# Nanobody design against a Bacteroidota toxin

Target, a toxin from Bacteroidota (possibly a single domain of it): MAKIVFTNKAKQDLQQIWNYTYDTWSEKQADKYFEDIIARCNNLEYNFERGKDYSKLIPNLKGVKCNRHIIFYRILAQQVIEIARILHEEMDIENHLIN

Starting nanobody, numbered sequentially rather than by an antibody scheme: EVQLVESGGGLVQPGGSLRLSCAASGRTSLIQAMAWFRQAPGQEREFVAGINLKDGSTLYADSVRGRFTNSRDNSKNTLYLQMNSLRAEDTAVYYCAADLYAVTGGIFEEEDFDYWGQGTLVTVSS

Co-folded model of the target and the binder:
Amino acid sequence: MAKIVFTNKAKQDLQQIWNYTYDTWSEKQADKYFEDIIARCNNLEYNFERGKDYSKLIPNLKGVKCNRHIIFYRILAQQVIEIARILHEEMDIENHLIN
Amino acid sequence: EVQLVESGGGLVQPGGSLRLSCAASGRTSLIQAMAWFRQAPGQEREFVAGINLKDGSTLYADSVRGRFTNSRDNSKNTLYLQMNSLRAEDTAVYYCAADLYAVTGGIFEEEDFDYWGQGTLVTVSS
């Protein structure tokens, strides 16, 4: 089983997603979407090798989709998966990953 | 936001028992894991016991296994630590911590927790 860890940037991305969802729809929807993203991240414990390859942008980077967002992660060790960023699919992904 | 408040600390004799409580408020439905840490004077904060709220699994530090038990009352958003057979080396400030993200692989590290209480003092002395 792999340990899932979040970078500070990924935590900030999640908070921003929660805030946007709260402002646009509701607290209930914001909580639900936050939980959905967290559940998807935790699912990587079992299937982290199946993500889309983004290594051309950043070495060892992979991604999986959750609704309208892409969860970007790296495999740091056989048992450690680092959630690097969580970005909206319509964003300029290359620009946001570098910055 | 999540806010945590510990209680139940005090003075107890070796071999005695105490029950610590951690009351959580705020966005408690988003909590994925909760844990107890402790810090003795002049020591680093160390893991004591944790619970994964997704599956109810628990993990204990070797030094407390068999003596301490985590439990939770979901209706009151409260984590409990039942401490039995207390020893002098259990003397410390006990902190409750919560994580909204993930605690997988059966490892609870201090750096994984973003929300902390202010602590409750447990003194084990004759």
């Amino acid at each position: 089983m792999a340990k899932i860890v979040f970078t500070n940037k990924a935590k900030q991305d999640l908070q921003q997603i929660w805030n946007y969802t709260y402002d646009t729809w509701s607290e209930k929807q914001a909580d639900k979407y936050f939980e959905d993203i967290i559940a998807r991240c935790n699912n990587l414990e079992y299937n982290f090798e199946r993500g889309k390859d983004y290594s051309k942008l950043i070495p060892n980077l992979k991604g999986v989709k959750c609704n309208r967002h892409i969860i970007f992660y790296r495999i740091l060790a056989q048992q450690v998966i680092e959630i690097a960023r969580i970005l909206h699919e319509e964003m300029d992904i290359e620009n946001h990953l570098i910055n | 936001e999540v806010q945590l408040v510990e209680s139940g600390g005090g003075l107890v004799q070796p071999g005695g028992s105490l029950r610590l409580s951690c009351a959580a408020s705020g966005r408690t439905s988003l909590i994925q894991a909760m844990a107890w840490f402790r810090q003795a004077p002049g020591q680093e904060r160390e893991f004591v016991a944790g619970i994964n709220l997704k599956d109810g699994s628990t993990l204990y530090a070797d030094s407390v296994r068999g003596r301490f038990t985590n439990s939770r009352d979901n209706s009151k958003n409260t984590l409990y630590l039942q401490m039995n057979s207390l020893r002098a080396e259990d003397t410390a400030v006990y902190y409750c911590a919560a994580d909204l993200y993930a605690v997988t692989g059966g490892i609870f590290e201090e750096e994984d927790f973003d929300y902390w209480g202010q602590g409750t003092l447990v003194t084990v002395s004759s």

All structures and binding outcomes here are computed predictions, not measurements.

## CDR3 and the target's N-terminal strand

Round 1 changes the nanobody's alanine 102 to proline. Ala102, in CDR3, rests against Ile4 and Phe6 on the target's N-terminal strand. Predicted binding is reduced, and the design is dropped. No reliable complex emerges, perhaps because the proline ring forces an unsuitable backbone shape on the loop.

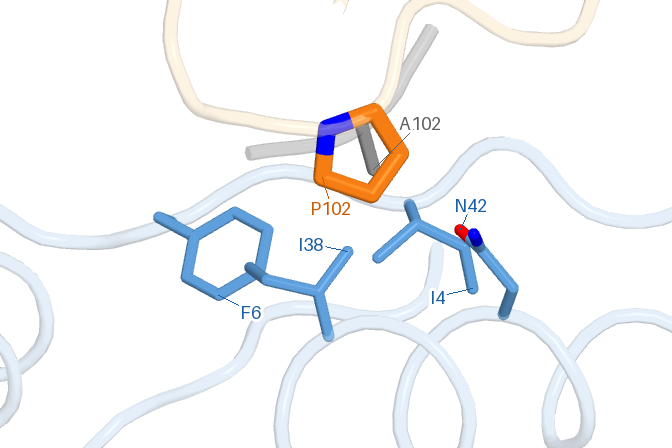
Alanine 102 to proline near target Ile4, Phe6, Ile38 and Asn42, with the old side chain gray, the new one orange and target residues blue. These views use one predicted model apiece and draw its polar contacts as dashes; the text counts only contacts that most of the models share.

Round 2 changes the same alanine 102 to glycine, removing the methyl group that meets target Ile4 and Phe6. This improves predicted binding, and Gly102 is carried forward. The glycine only grazes target Asn42, but nanobody Thr104 gains a backbone hydrogen bond to target Lys3 and contact with Asn42. In CDR1, Ser29 gains a hydrogen bond to target Asp31, while Gln32 leaves target Ile38. A smaller, more flexible residue probably lets CDR3 settle against the strand.

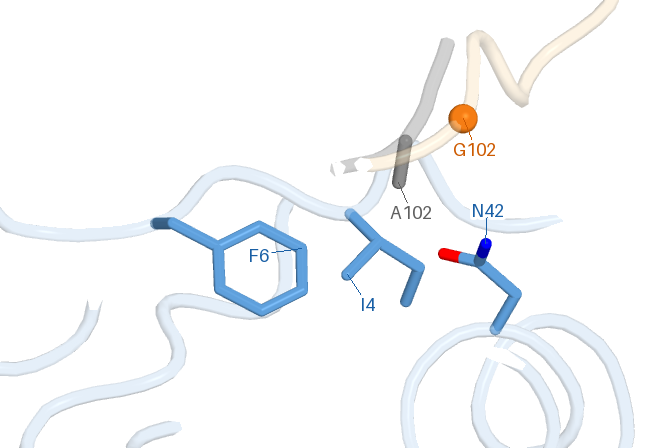
Alanine 102 to glycine, with target Ile4, Phe6 and Asn42.

Round 3 changes asparagine 52 to arginine and glycine 102 to alanine. Asn52, in CDR2, has no lasting contact with the target, and Gly102 brushes target Asn42. Predicted binding is reduced relative to the best design so far. Arg52 finds no partner. Ala102 meets target Ile4 and Gln32 returns to target Ile38, but Thr104 loses what it gained in round 2, and nanobody Tyr101 loses a backbone hydrogen bond to Asn42. This resembles round 2 in reverse, although the arginine may contribute.

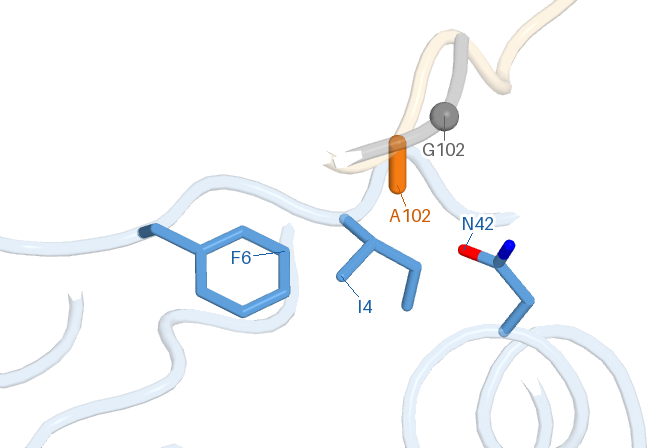
Glycine 102 to alanine, with target Ile4, Phe6 and Asn42.

Round 4 changes isoleucine 107 to tyrosine in CDR3, where Ile107 makes a backbone hydrogen bond to target Lys3. Predicted binding is improved, so Tyr107 joins Gly102 in the best design so far. The hydrogen bond remains, and the new side chain also lies against Lys3. An aromatic ring is a good partner for lysine's long carbon chain and positive tip, which may explain the gain.

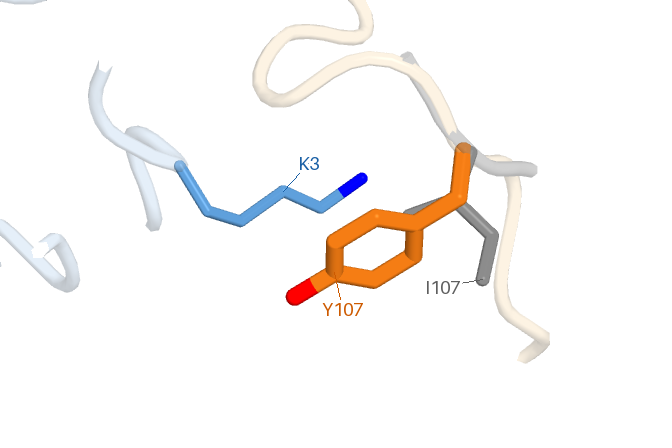
Isoleucine 107 to tyrosine, with target Lys3.

Round 5 changes glycine 102 to alanine and tyrosine 107 to threonine. Gly102 lightly touches target Asn42, while Tyr107 holds target Lys3 by backbone and side chain. The pair greatly reduces predicted binding and is discarded. Ala102 regains target Ile4 and Phe6, and nanobody Leu30 reaches target Glu35, but Thr107 hardly meets Lys3. Backbone hydrogen bonds from Tyr101 to Asn42 and Thr104 to Lys3 disappear, as does a salt bridge from nanobody Lys54 to Glu35. Both changes remove earlier gains, so both plausibly contribute.

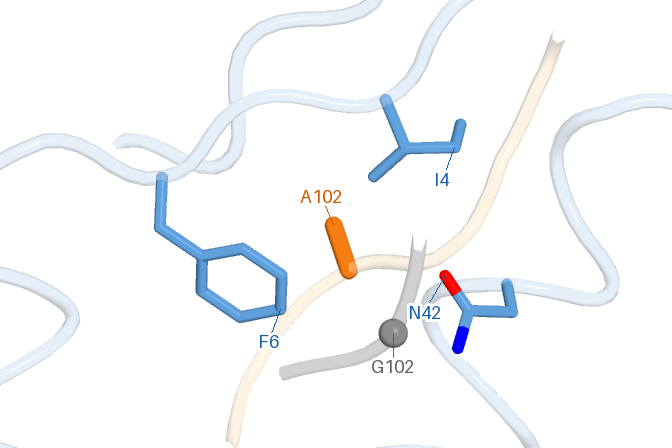
Glycine 102 to alanine, with target Ile4, Phe6 and Asn42.

## Side chains facing the helices and Lys3

Round 6 changes tyrosine 101 to glutamate and glycine 106 to lysine, both in CDR3. Tyr101 sits among target Phe6, Lys11, Leu14 and Ile38, with its backbone bonded to Asn42, and Gly106 skims target Met1. Predicted binding is sharply reduced, and the model cannot place the nanobody with confidence. Putting a carboxylate into a largely hydrophobic site is a likely cause, but the lysine's effect cannot be separated from it.

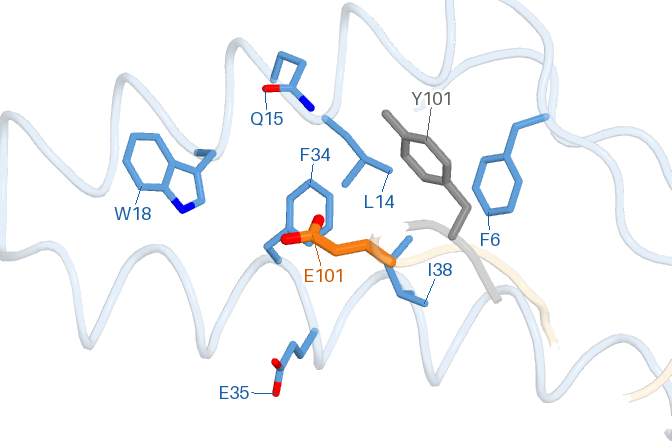
Tyrosine 101 to glutamate, laid onto the earlier design's pose, with target Phe6, Leu14, Gln15, Trp18, Phe34, Glu35 and Ile38.

Round 7 changes phenylalanine 108 to aspartate and glutamate 109 to tyrosine. In this part of CDR3, Phe108 makes no persistent target contact and Glu109 lies against target Lys3. The result is a large reduction in predicted binding, without a dependable structure of the complex. Removing the acid beside Lys3 could matter, and so could losing a phenylalanine that may support the loop from within.

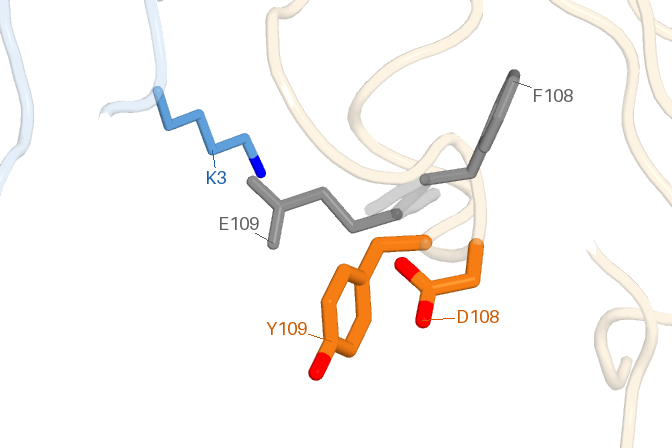
Phenylalanine 108 to aspartate and glutamate 109 to tyrosine, with target Lys3.

Round 8 changes arginine 27 to serine and aspartate 112 to tyrosine. Arg27, in CDR1, hydrogen-bonds to Gln15 and leans on Trp18 in a target helix. Asp112, in CDR3, forms a salt bridge with target Lys3. Predicted binding is strongly reduced, and the docking becomes uncertain. Serine is probably too short to cover Trp18, and tyrosine lacks the charge to pair with Lys3, so either could be responsible.

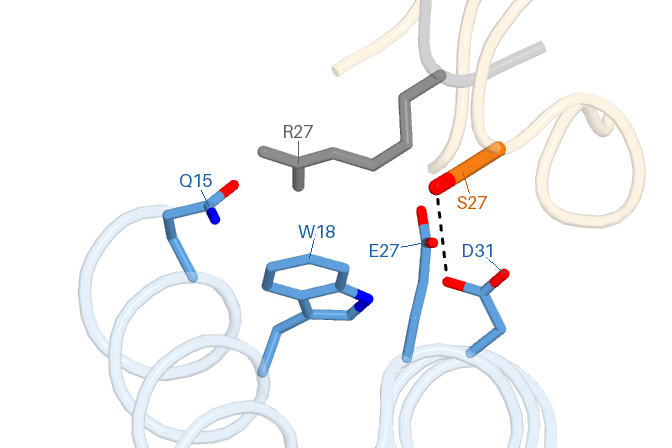
Arginine 27 to serine, with target Gln15, Trp18, Glu27 and Asp31.

## The CDR3 turn and the Gln15 edge

Round 9 changes threonine 104 to tryptophan and tyrosine 107 to phenylalanine. Thr104 hydrogen-bonds through its backbone to target Lys3 and to the backbone of target Ile4, and it nestles against Ile4, Asn42 and Glu45. Tyr107 bonds to and lies along Lys3. Here predicted binding is heavily reduced, and no trustworthy pose results. Phenylalanine keeps the ring, so the more likely problem is tryptophan's bulk in threonine's snug site, though neither change is tested alone.

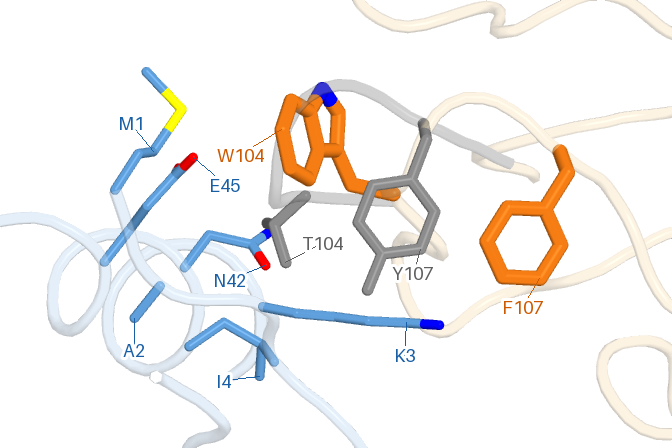
Threonine 104 to tryptophan and tyrosine 107 to phenylalanine, with target Met1, Ala2, Lys3, Ile4, Asn42 and Glu45.

Round 10 changes glycine 105 to serine in CDR3. The backbone of Gly105 hydrogen-bonds to Glu45 on a target helix. Predicted binding is greatly reduced, with no well-defined complex. Serine adds little volume, which suggests that this position has almost no room or needs backbone angles that glycine adopts most easily.

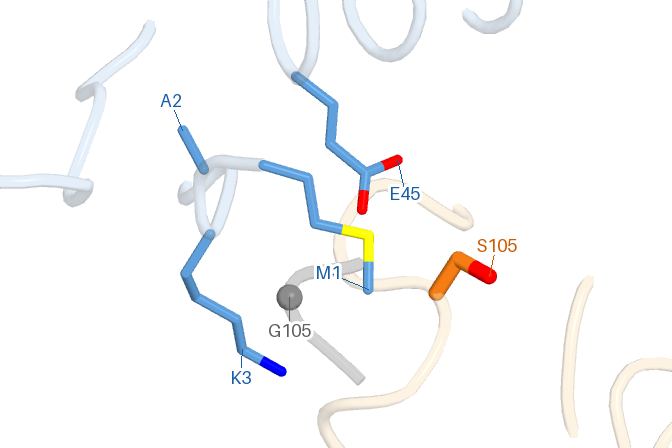
Glycine 105 to serine, laid onto the earlier design's pose, with target Met1, Ala2, Lys3 and Glu45.

Round 11 changes arginine 27 to lysine, at the CDR1 residue that bonds to target Gln15 and rests on target Trp18. Predicted binding is essentially unchanged, and the change is not adopted in this round. Lys27 keeps the Trp18 contact but not the hydrogen bond. That bond seems dispensable, and either long, positive side chain can lie on the aromatic ring.

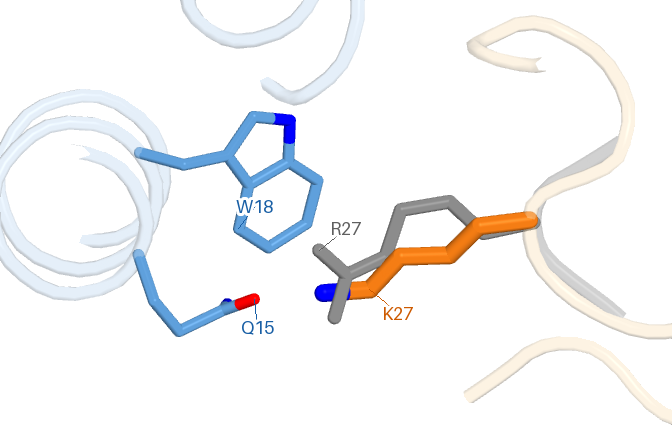
Arginine 27 to lysine, with target Gln15 and Trp18.

Round 12 changes glycine 105 to leucine, again where the nanobody backbone bonds to target Glu45. A steep reduction in predicted binding follows, and the nanobody has no convincing placement. Since a small polar residue and a larger hydrophobic one fare alike, the difficulty is probably having a side chain here at all.

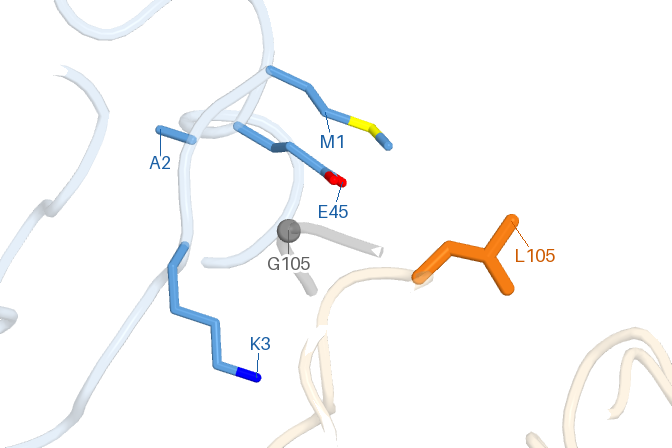
Glycine 105 to leucine, laid onto the earlier design's pose, with target Met1, Ala2, Lys3 and Glu45.

Round 13 changes glycine 102 to serine, replacing a residue that only just reaches target Asn42. Predicted binding is much reduced. Ser102 makes hydrogen bonds to Asn42 and the backbone of target Ile4, but its neighbors lose backbone bonds: Thr104 and Tyr107 to target Lys3, and Gly105 to target Glu45. As with proline and alanine, a side chain here appears to disturb the loop's fit, at a cost that exceeds its local gains.

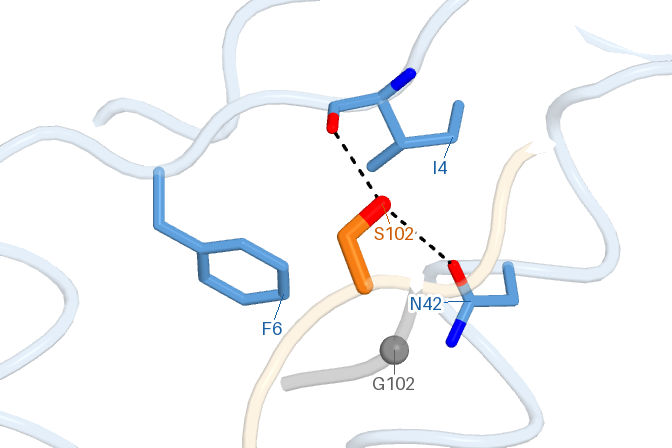
Glycine 102 to serine, with target Ile4, Phe6 and Asn42.

Round 14 changes leucine 100 to arginine in CDR3, where Leu100 contacts Phe34 on a target helix. This leaves predicted binding about the same, and Leu100 stays. Arg100 still meets Phe34 and adds a hydrogen bond to target Gln15, while nanobody Arg27 loses its own bond to Gln15. The arginine's carbon chain apparently stands in for leucine, and the hydrogen bond merely switches donors.

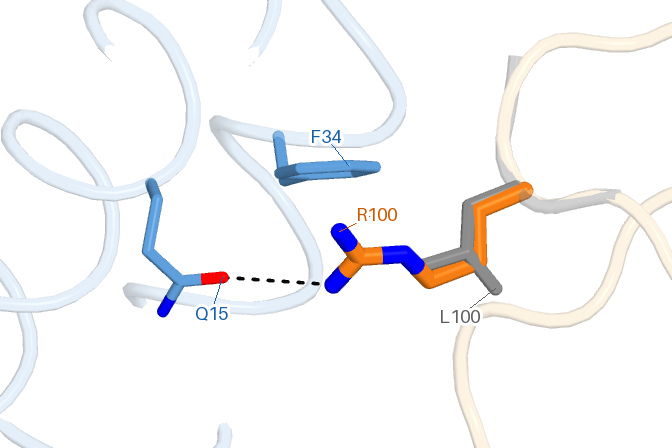
Leucine 100 to arginine, with target Gln15 and Phe34.

Round 15 changes valine 103 to glycine. This CDR3 valine has only a glancing contact with target Lys3. Predicted binding is sharply reduced, and the modelled pose is unreliable. So slight a contact does not explain the loss. Valine may stiffen the loop, which could become too floppy with another glycine next to Gly102.

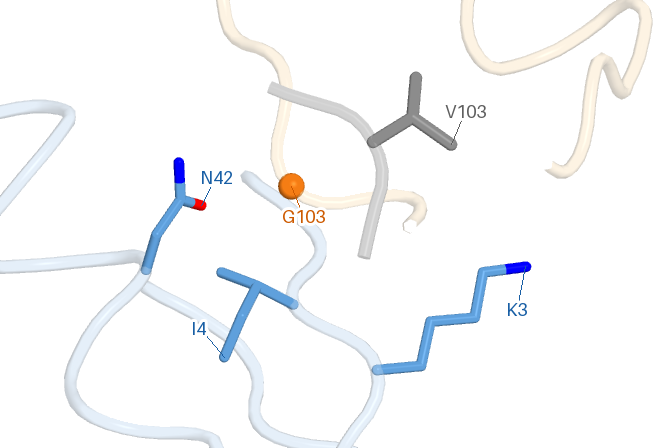
Valine 103 to glycine, with target Lys3, Ile4 and Asn42.

Round 16 changes threonine 104 to tryptophan and glycine 105 to arginine. Together, the old residues hydrogen-bond to target Lys3, Ile4 and Glu45, and Thr104 also touches target Asn42. Predicted binding is reduced by a wide margin. Trp104 keeps no stable hold on the target, and Arg105 presses against Lys3, bringing positive charges together. Nanobody Tyr101 loses its backbone bond to Asn42, Tyr107 loses its bond to Lys3, and Glu109 slips off Lys3. Bulk and repulsion may both displace the loop.

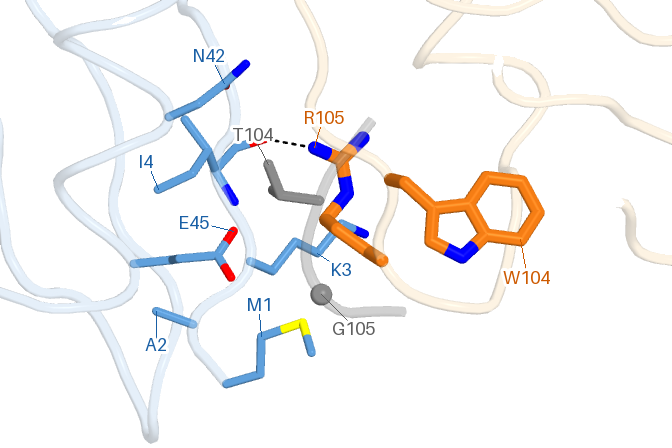
Threonine 104 to tryptophan and glycine 105 to arginine, with target Met1, Ala2, Lys3, Ile4, Asn42 and Glu45.

## CDR1 and the flanks of CDR3

Round 17 changes arginine 27 to lysine and aspartate 99 to threonine. Arg27 contacts target Gln15 and Trp18, while Asp99, at the start of CDR3, does not consistently touch the target. Predicted binding is greatly improved, and both changes enter the best design so far. Lys27 keeps only the Trp18 contact, and Thr99 stays clear of the target, so contacts do not explain the gain. Because Lys27 alone makes no real difference in round 11, the improvement points to Thr99, by itself or together with the lysine. Removing a charge at the base of CDR3 may help the loop hold its shape.

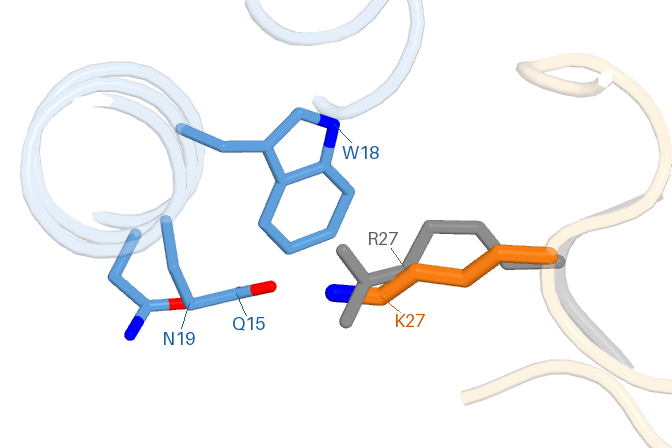
Arginine 27 to lysine, with target Gln15, Trp18 and Asn19.

Round 18 changes alanine 33 to serine, at a CDR1 position with no regular target contact. Predicted binding is effectively unchanged, so Ala33 remains. Ser33 does not engage the target either, although nanobody Lys27 now forms salt bridges with target Glu27 and Asp31. These may be too exposed to solvent to add much.

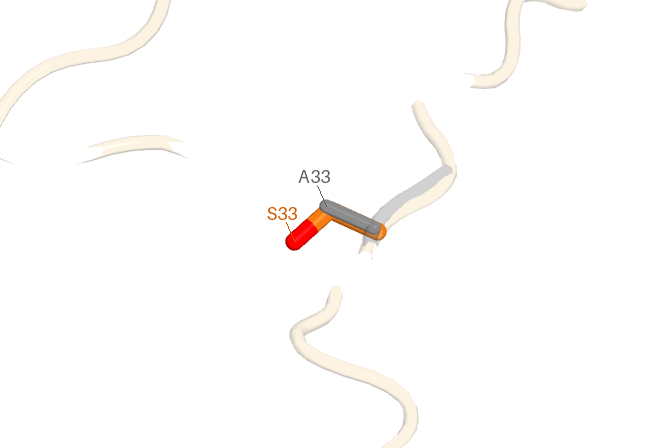
Alanine 33 to serine, with no target residue close enough to be drawn.

Round 19 changes aspartate 112 to valine, at the CDR3 position that forms a salt bridge with target Lys3. The change strongly reduces predicted binding and is not kept. Val112 has no sustained target contact. Nanobody Glu109 switches from lying against Lys3 to forming a salt bridge with it, but Thr104 and Tyr107 lose their backbone bonds to that residue. Asp112 may therefore help keep the strand and the loop aligned, a role Glu109 does not seem to take over.

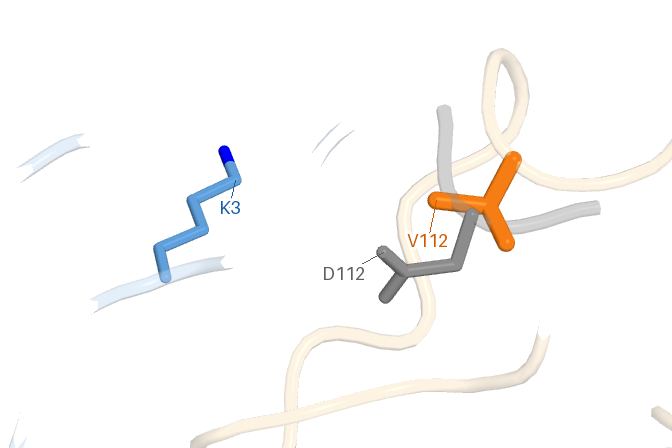
Aspartate 112 to valine, with target Lys3.

## The whole interface

The best design overall comes from round 17 and carries arginine 27 to lysine, aspartate 99 to threonine, alanine 102 to glycine and isoleucine 107 to tyrosine. Its predicted binding is greatly improved over the starting nanobody, and its interface is modelled with confidence.

Its sequence is: EVQLVESGGGLVQPGGSLRLSCAASGKTSLIQAMAWFRQAPGQEREFVAGINLKDGSTLYADSVRGRFTNSRDNSKNTLYLQMNSLRAEDTAVYYCAATLYGVTGGYFEEEDFDYWGQGTLVTVSS

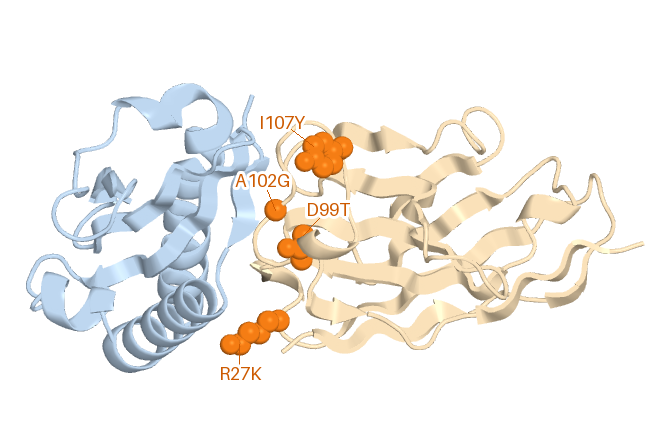
The whole final complex, with the target pale blue, the nanobody pale orange and the side chains that differ from the start as orange spheres.

## What this target wants from a binder

The predictions favor a CDR3 that fits closely against the target's N-terminal strand and the nearby Asn42 and Glu45, held by backbone hydrogen bonds. In the nanobody, that means glycine at 102 and 105, valine at 103 and a compact threonine at 104. Target Lys3 is best served by an aromatic ring at nanobody position 107 and an acid at 112, with Glu109 alongside.

On the helical face, the favored design places Tyr101 among target Phe6, Lys11, Leu14 and Ile38, with Asp114 pairing with Lys11. Either leucine or arginine at nanobody position 100 covers target Phe34, and either lysine or arginine at 27 covers target Trp18. Nanobody Ser29, Leu30, Gln32 and Lys54 complete the contact with target Asp31, Phe34, Ile38 and Glu35, although none is varied here. Behind the interface, threonine is favored over aspartate at 99, at least alongside Lys27.

The predictions argue against side chains at 102 or 105, glycine at 103 and loss of the acid at 112. Paired changes also suggest avoiding bulk at 104, a charge in place of Tyr101 and extra positive charge beside target Lys3. New hydrogen bonds or salt bridges are not enough to improve predicted binding, especially when they come at the expense of the loop's backbone contacts.